# Fitting an antibody Fv to a HicB-like antitoxin

This site posed a problem of mixed chemistry. Its helices and strands placed leucines, isoleucine and tyrosine beside acidic side chains, so a binder had to cover greasy surface without leaving charges buried and unpaired. The target was a HicB-like antitoxin domain-containing protein from unclassified Euryarchaeota.

Target sequence: MKYRIVLEYDPATRHYTATVPGLPGLILDAKSEKEAVKLAREGIALYLEELSAVPRQGSRGPSEPLRAKILTVDV

Starting Fv: VH: DVQLVESGGGLVQPGGSRKLSCSASGFTLGLYIMHWVRQAPEKGLEWVAYISQDGDDKYYADTVKGRFTISRDDPKNTLFLQMTSLRSEDTAMYYCVRSNPFYIQIDHIFWGQGTTLTVSS VL: DIVMTQATSSVPVTPGESVSISCRSSKSLENRFGIQLLYWFLQRPGQSPQLLIYRASNRASGVPDRFSGSGSGTAFTLTISRLEAEDVGVYYCMQGYEPRWTFGAGTKLELK

This is the structural model for those sequences.
Amino acid sequence: MKYRIVLEYDPATRHYTATVPGLPGLILDAKSEKEAVKLAREGIALYLEELSAVPRQGSRGPSEPLRAKILTVDV
Amino acid sequence: DVQLVESGGGLVQPGGSRKLSCSASGFTLGLYIMHWVRQAPEKGLEWVAYISQDGDDKYYADTVKGRFTISRDDPKNTLFLQMTSLRSEDTAMYYCVRSNPFYIQIDHIFWGQGTTLTVSS
Amino acid sequence: DIVMTQATSSVPVTPGESVSISCRSSKSLENRFGIQLLYWFLQRPGQSPQLLIYRASNRASGVPDRFSGSGSGTAFTLTISRLEAEDVGVYYCMQGYEPRWTFGAGTKLELK
Repeated sequence: MKYRIVLEYDPATRHYTATVPGLPGLILDAKSEKEAVKLAREGIALYLEELSAVPRQGSRGPSEPLRAKILTVDV
Repeated sequence: DVQLVESGGGLVQPGGSRKLSCSASGFTLGLYIMHWVRQAPEKGLEWVAYISQDGDDKYYADTVKGRFTISRDDPKNTLFLQMTSLRSEDTAMYYCVRSNPFYIQIDHIFWGQGTTLTVSS
Repeated sequence: DIVMTQATSSVPVTPGESVSISCRSSKSLENRFGIQLLYWFLQRPGQSPQLLIYRASNRASGVPDRFSGSGSGTAFTLTISRLEAEDVGVYYCMQGYEPRWTFGAGTKLELK
């Protein structure tokens, strides 16, 4: 199943904050975009194992600020 | 049903060695951080060791560093604690403990039943 | 190491009353996301510890609503309203801010 990931770079820590629309409360802290994708797959899998939330299809979500990047991962 | 079952305790002489096992069921061990926590008789809880979900990061309490090794066999859903140079102060109930590696909406820490190690001559 | 302090080691209690248990940390437990990495456990006699409260204020699954957690930074409180006899045991706070967990010394609730 495909999930969208929103990445935001934090200059103060030089880390990325990744969140997953439709999976509230999942917060991922990564050093790079490559690590963010890896952690997102692990985090989504764990989130779904812990919660039986109905997956929200990636319809129109809030547009992220220009400083944010949206990636898609298969889980 | 999430279940953690420790084994391998018992009576050991000082200076001896012992390997504790923790058998996990009802969840995928490889998704989680795992810990060992111990409790000496009539005492509080003392964290002993940590291993990351991918096994790349390991941390130990100063009281056990150099003597204890945490490891995991994720295909077998099993966590281990290899103990050497055992001392009387290592006498305790040993718990296998699961924690989440990420900030998620539900955060759960799950404890096993414990296995008792007694280090006495 | 982050020192966790539970100033009270024992509290005699009567069913039906409300009880509060304090926990302090030597360092703020708030991470950069604003999450309070403070956990409460209950250990009933002869049992393993069980999670009561995660992230300072969230009840774990199956925990009755008479248990509530509050606080932030370095000061935290567990409150039990309408205490029941089954609530006796030792209550521990723990910081999950670092991989190297540390626990308070415990606060024992026992019937008067």

Every structure, and every verdict on whether binding rose or fell, came from computation rather than measurement. Numbering ran sequentially along each chain, not by an antibody scheme. Binder residues are marked VH or VL, and unmarked residues are the target's. Each candidate was built on the incumbent, the best design up to that point.

## VH CDR3 and VL CDR1

Scoring of VH P101I with VL F33L placed the first candidate below the starting design in predicted binding. Neither Fv had a reliable docked position, so contacts could not explain the difference.

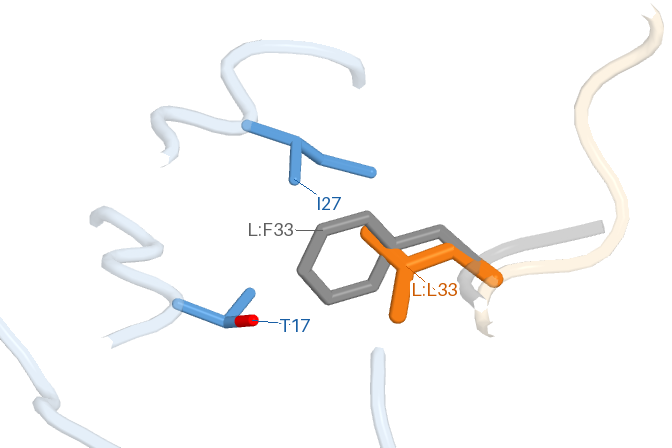
VL F33L near Thr17 and Ile27, with the old binder laid onto the new pose, the old side chain gray, the new one orange and target residues blue. Dashes in these pictures mark polar contacts in a single prediction; the text goes by what most predictions agree on, which may be fewer bonds.

Given VH I104L and VL L37Q, the Fv was expected to bind worse. Its placement remained uncertain, leaving no structural explanation.

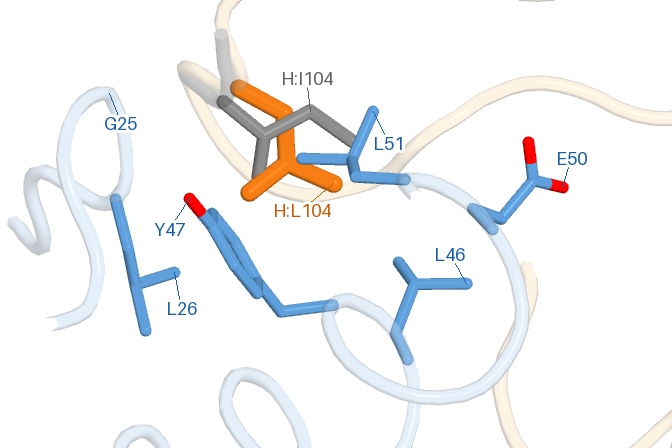
VH I104L near Leu26, Leu46 and Tyr47.

The binder with VH Q105P and VH I106F was predicted to bind far more avidly, and became the incumbent. A credible pose emerged, with VH Pro105 against Gly25 and Tyr47, and VH Phe106 against Tyr47, Glu50 and Leu51. Proline may have stiffened the loop while the phenyl ring covered nonpolar helix surface, though their contributions could not be separated.

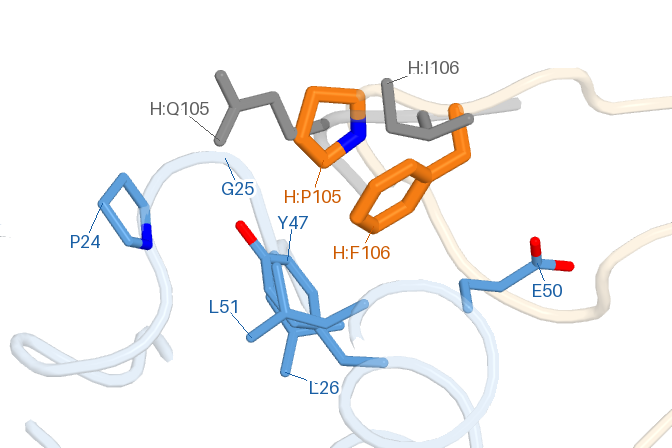
VH Q105P and VH I106F near Gly25, Tyr47, Glu50 and Leu51.

## The helical face and adjoining strand

The sequence containing VH F27N and VH D54Y was modelled as binding more loosely. VH position 27 only grazed Glu49 with either side chain. VH Tyr54 lay against Lys38, Leu39 and Glu42 and hydrogen-bonded to Glu42, but gave up the aspartate's salt bridge to Lys38. VH Gln53 also lost its bond to Glu42, and VH Phe106 its contact with Glu50. The new packing apparently did not repay those losses.

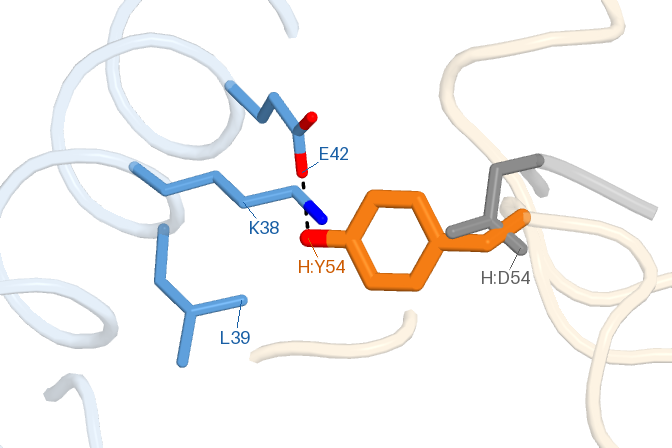
VH D54Y near Lys38, Leu39 and Glu42.

Relative to the incumbent, VH P101N with VH Y103H was predicted to bind far worse. VH His103 retained the tyrosine's packing and backbone hydrogen bond with Ile27, whereas VH Asn101 lost the proline's hold on Leu46. Although VH Asn100 reached that leucine, Glu42 lost VH Gln53 and gained a like-charged neighbor in VH Asp54. Removing proline may have rearranged the loop.

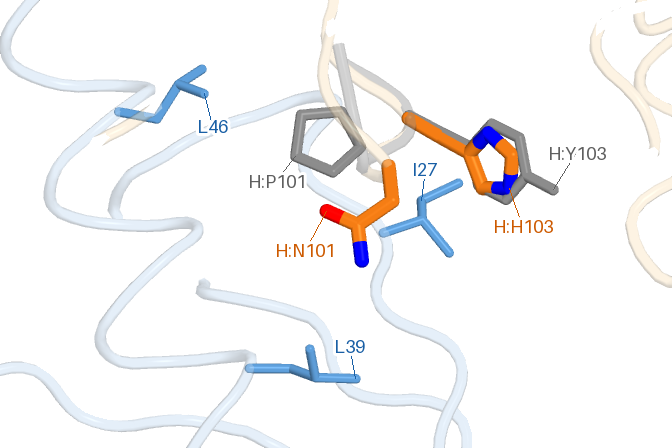
VH Y103H and VH P101N near Ile27, Leu39 and Leu46.

Scoring of VH F102M with VL F33E put predicted binding far below the incumbent's. VH Phe102 had nestled among Leu26, Leu28, Leu39, Glu42, Gly43 and Leu46, where flexible methionine found no lasting contact. VL Phe33 had covered Thr17, Ile27 and Asp29, but glutamate merely brushed the similarly charged Asp29. VH Tyr103 also let go of Ile27, so both substitutions plausibly disturbed the nonpolar center.

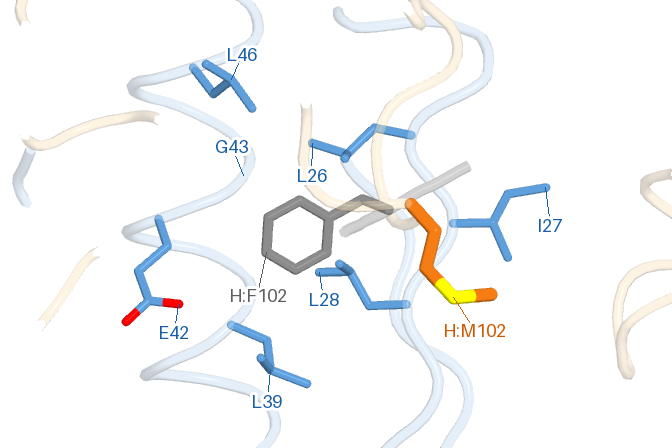
VH F102M near Leu26, Leu28, Leu39 and Leu46.

## The acidic rim and Ile27

With VH F27W, VL R32I and VL F33Y, the Fv was expected to bind far worse. No dependable pose survived. VL Arg32 had formed salt bridges with Asp10 and Asp29, touched Thr13 and hydrogen-bonded to Thr17. Isoleucine could supply neither charge nor side-chain hydrogen bonds, a likely cost, although the aromatic changes may also have mattered.

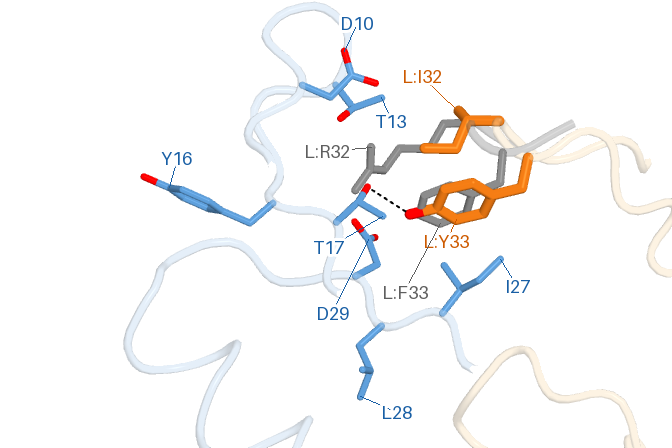
VL F33Y and VL R32I near Asp10, Thr17, Ile27 and Asp29.

The binder with VH F27E and VH P105R was predicted to bind far less avidly. It too lacked a trustworthy pose. Arginine replaced the compact ring beside Gly25 and Tyr47 with a long, charged chain, while VH Glu27 may have put negative charge near Glu49.

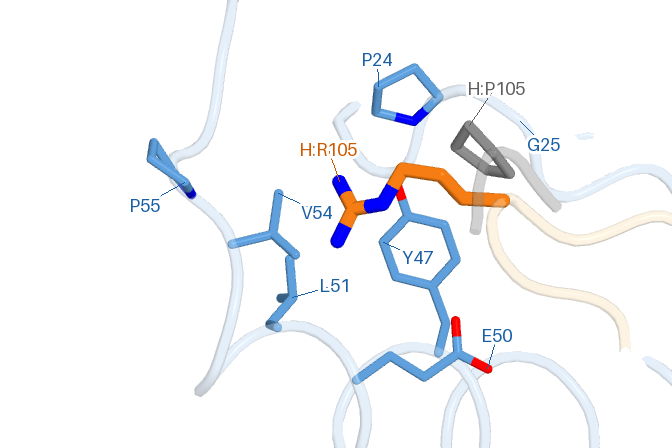
VH P105R near Gly25, Tyr47 and Glu50.

The sequence containing VH T28L and VL R32T was modelled as binding far more loosely. Docking again became uncertain. VH Thr28 had hydrogen-bonded to Glu49 through both backbone and hydroxyl, and leucine lacked the hydroxyl. VL Thr32 was short and uncharged where arginine had bridged the aspartates, so either change could have loosened the rim.

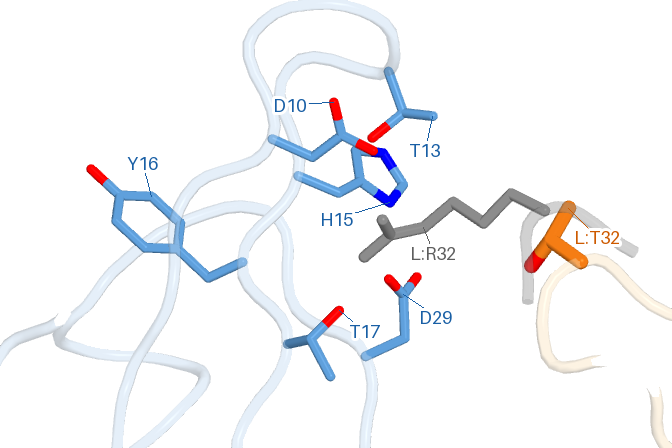
VL R32T near Asp10, Thr17 and Asp29.

Against the incumbent, VH F27Y with VH Y103F was computed to bind worse. VH Tyr27 made fuller contact with Glu49, VH Phe103 kept the packing and backbone bond with Ile27, and VH Ile104 gained Leu46. These contacts did not account for the decline.

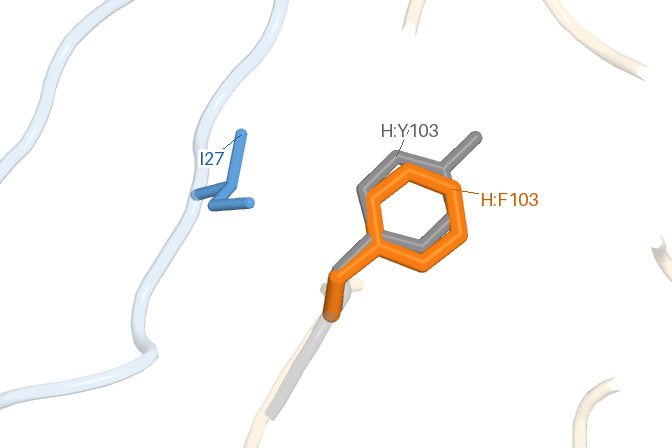
VH Y103F beside Ile27.

Scoring of VH Q53E with VH Y103K placed the candidate far below the incumbent in predicted binding. Its pose was unresolved. A hydrogen-bond donor to Glu42 had become a potentially repulsive carboxylate, and the ring on Ile27 had become a flexible cation. Either could have been responsible.

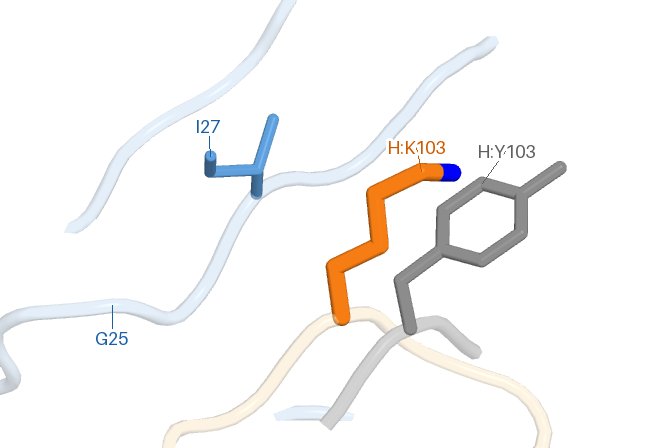
VH Y103K near Gly25 and Ile27.

Given VH R98K and VL I35F, the Fv was expected to bind better, and it became the incumbent. VH Lys98 preserved the arginine's salt bridge to Glu50. VL Phe35 reached Ile27, whereas the isoleucine had made no lasting target contact, and VH Ile104 traded Leu26 for Leu46. Extra cover over Ile27 was a plausible benefit, though it was not tested alone.

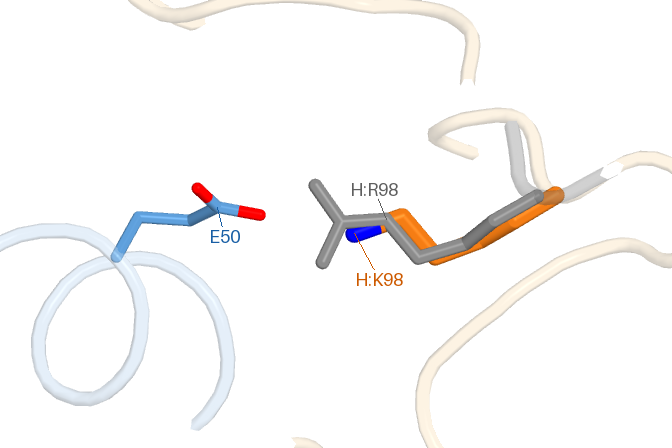
VH R98K beside Glu50.

## Around Glu42 and Leu46

The binder with VH L31I and VH Y32N was predicted to bind far less avidly. VH Leu31 had rested on Ala45 and Leu46, while VH Tyr32 covered Leu46 and hydrogen-bonded to Glu50. In a shifted pose, VH Ile31 met Glu42 and VH Asn32 held nothing steadily. The bonds from VH Thr28 to Glu49 and VH Gln53 to Glu42 vanished, suggesting that the original pair helped position the Fv along the helix.

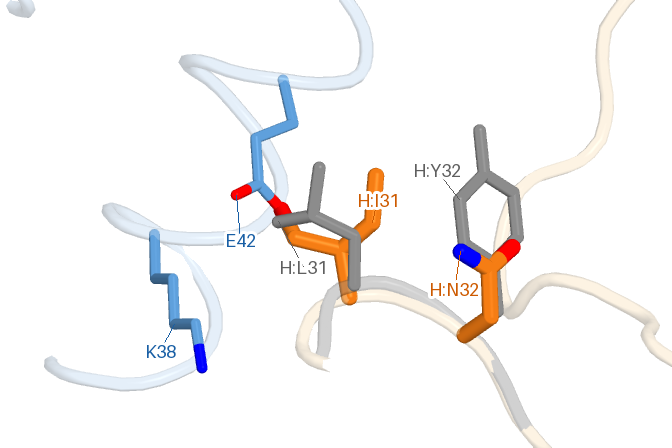
VH L31I and VH Y32N near Lys38 and Glu42, with the old binder laid onto the new pose.

The sequence containing VH F102Y, VH I104L and VL R32L was modelled as binding far more loosely. VH Tyr102 added hydrogen bonds to the backbone of Leu39 and Gly43, and VH Leu104 kept Tyr47 while exchanging Leu46 for Leu26. VL Leu32, however, only skimmed His15 and Asp29, forfeiting the arginine's polar network. That loss, with VH Gln53 leaving Glu42 and VH Pro101 leaving Leu46, probably outweighed the new bonds.

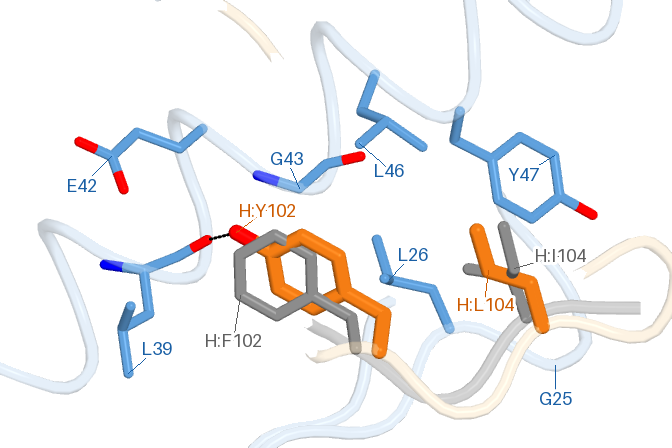
VH F102Y and VH I104L near Leu26, Leu39, Gly43, Leu46 and Tyr47.

Relative to the incumbent, VH F102I with VH H108Q and VL Q36N was predicted to bind better, and all were carried forward. VH Ile102 kept Leu28 and Gly43 and picked up Leu26, while releasing Leu39, Glu42 and Leu46. VH Leu31 gained contact with Glu42. The branched side chain may have fitted more comfortably, but indirect effects were also possible, since neither VH 108 nor VL 36 steadily touched the target before or after.

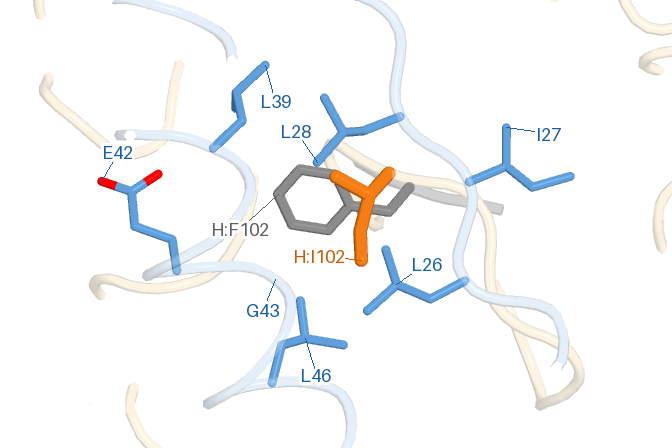
VH F102I near Leu26, Leu28 and Gly43.

Scoring of VH Q53N, VH D56S and VH P101K put predicted binding far below the incumbent's. VH Asn53 still bonded to Glu42, and VH position 56 stayed out of steady contact. VH Lys101 lay on Leu39 instead of Leu46, which also lost VH Leu31 and VH Ile104 while gaining VH Asn100. VH Asp54 again approached Glu42. Poorer cover of Leu46 and charge repulsion were likely costs.

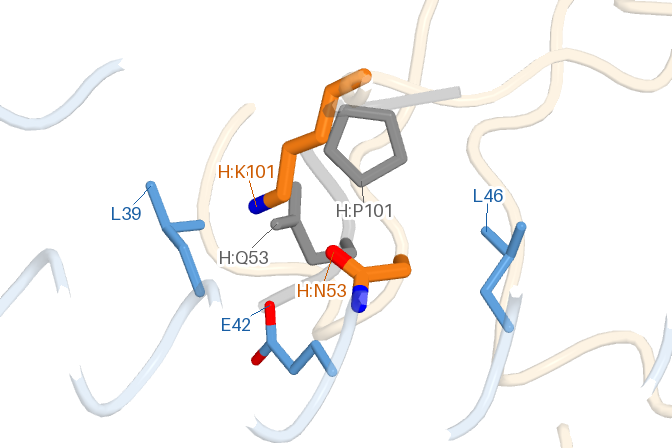
VH P101K and VH Q53N near Leu39, Glu42 and Leu46.

With VH I33D and VH Q53N, the Fv was expected to bind worse. The bond to Glu42 persisted, VH position 33 had no stable target contact in either form, and VH Ile104 added Leu26 and Glu50. The contacts left this result unexplained.

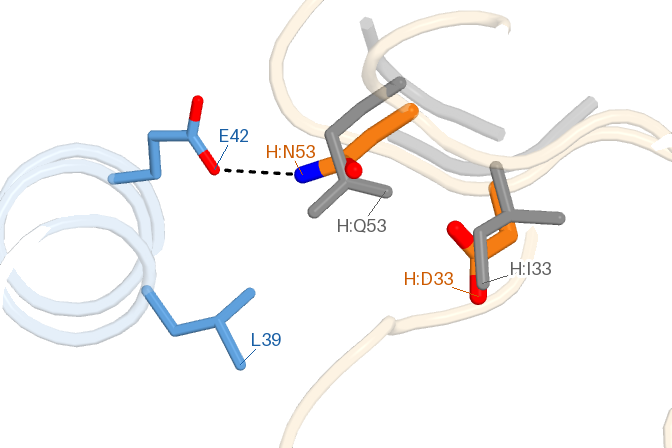
VH Q53N and VH I33D near Leu39 and Glu42.

## The assembled interface

The best design combined VH R98K, F102I, Q105P, I106F and H108Q with VL I35F and Q36N. It had a confidently modelled interface and was predicted to bind far better than the start.

Final Fv: VH: DVQLVESGGGLVQPGGSRKLSCSASGFTLGLYIMHWVRQAPEKGLEWVAYISQDGDDKYYADTVKGRFTISRDDPKNTLFLQMTSLRSEDTAMYYCVKSNPIYIPFDQIFWGQGTTLTVSS VL: DIVMTQATSSVPVTPGESVSISCRSSKSLENRFGFNLLYWFLQRPGQSPQLLIYRASNRASGVPDRFSGSGSGTAFTLTISRLEAEDVGVYYCMQGYEPRWTFGAGTKLELK

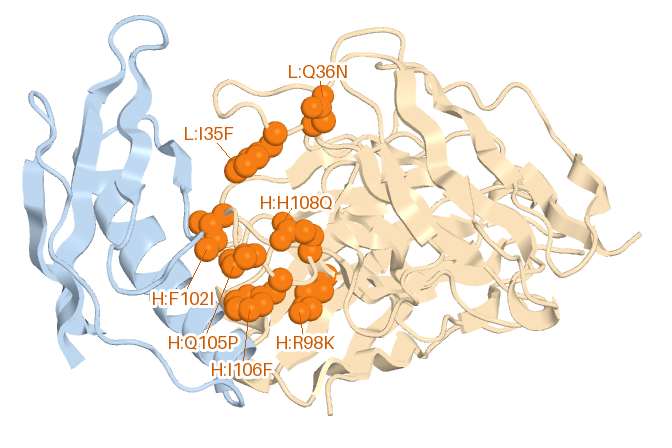
The final complex, with the target pale blue, the binder pale orange and side chains that differ from the start as orange spheres.

The predictions favored a nonpolar center built on VH CDR3. VH Pro101 and VH Ile104 covered Leu46, branched VH Ile102 fitted against Leu26 and Leu28, and VH Pro105 and VH Phe106 met Tyr47. VH Leu31 and VH Tyr32 extended the cover along the helix. Aromatic rings suited Ile27, where VH Tyr103, also bonded backbone to backbone, joined VL Phe33 and VL Phe35.

At the rim, the predictions favored complementary polar groups: VL Arg32 for Asp10 and Asp29, a cation at VH 98 for Glu50, VH Asp54 for Lys38, and hydrogen-bond donors at VH 28 and VH 53 for Glu49 and Glu42. They disfavored candidates that removed VL Arg32, replaced either VH CDR3 proline, put charge on the nonpolar center or brought carboxylates toward the target's acids. Because substitutions came in groups, these preferences remained inferences about individual positions.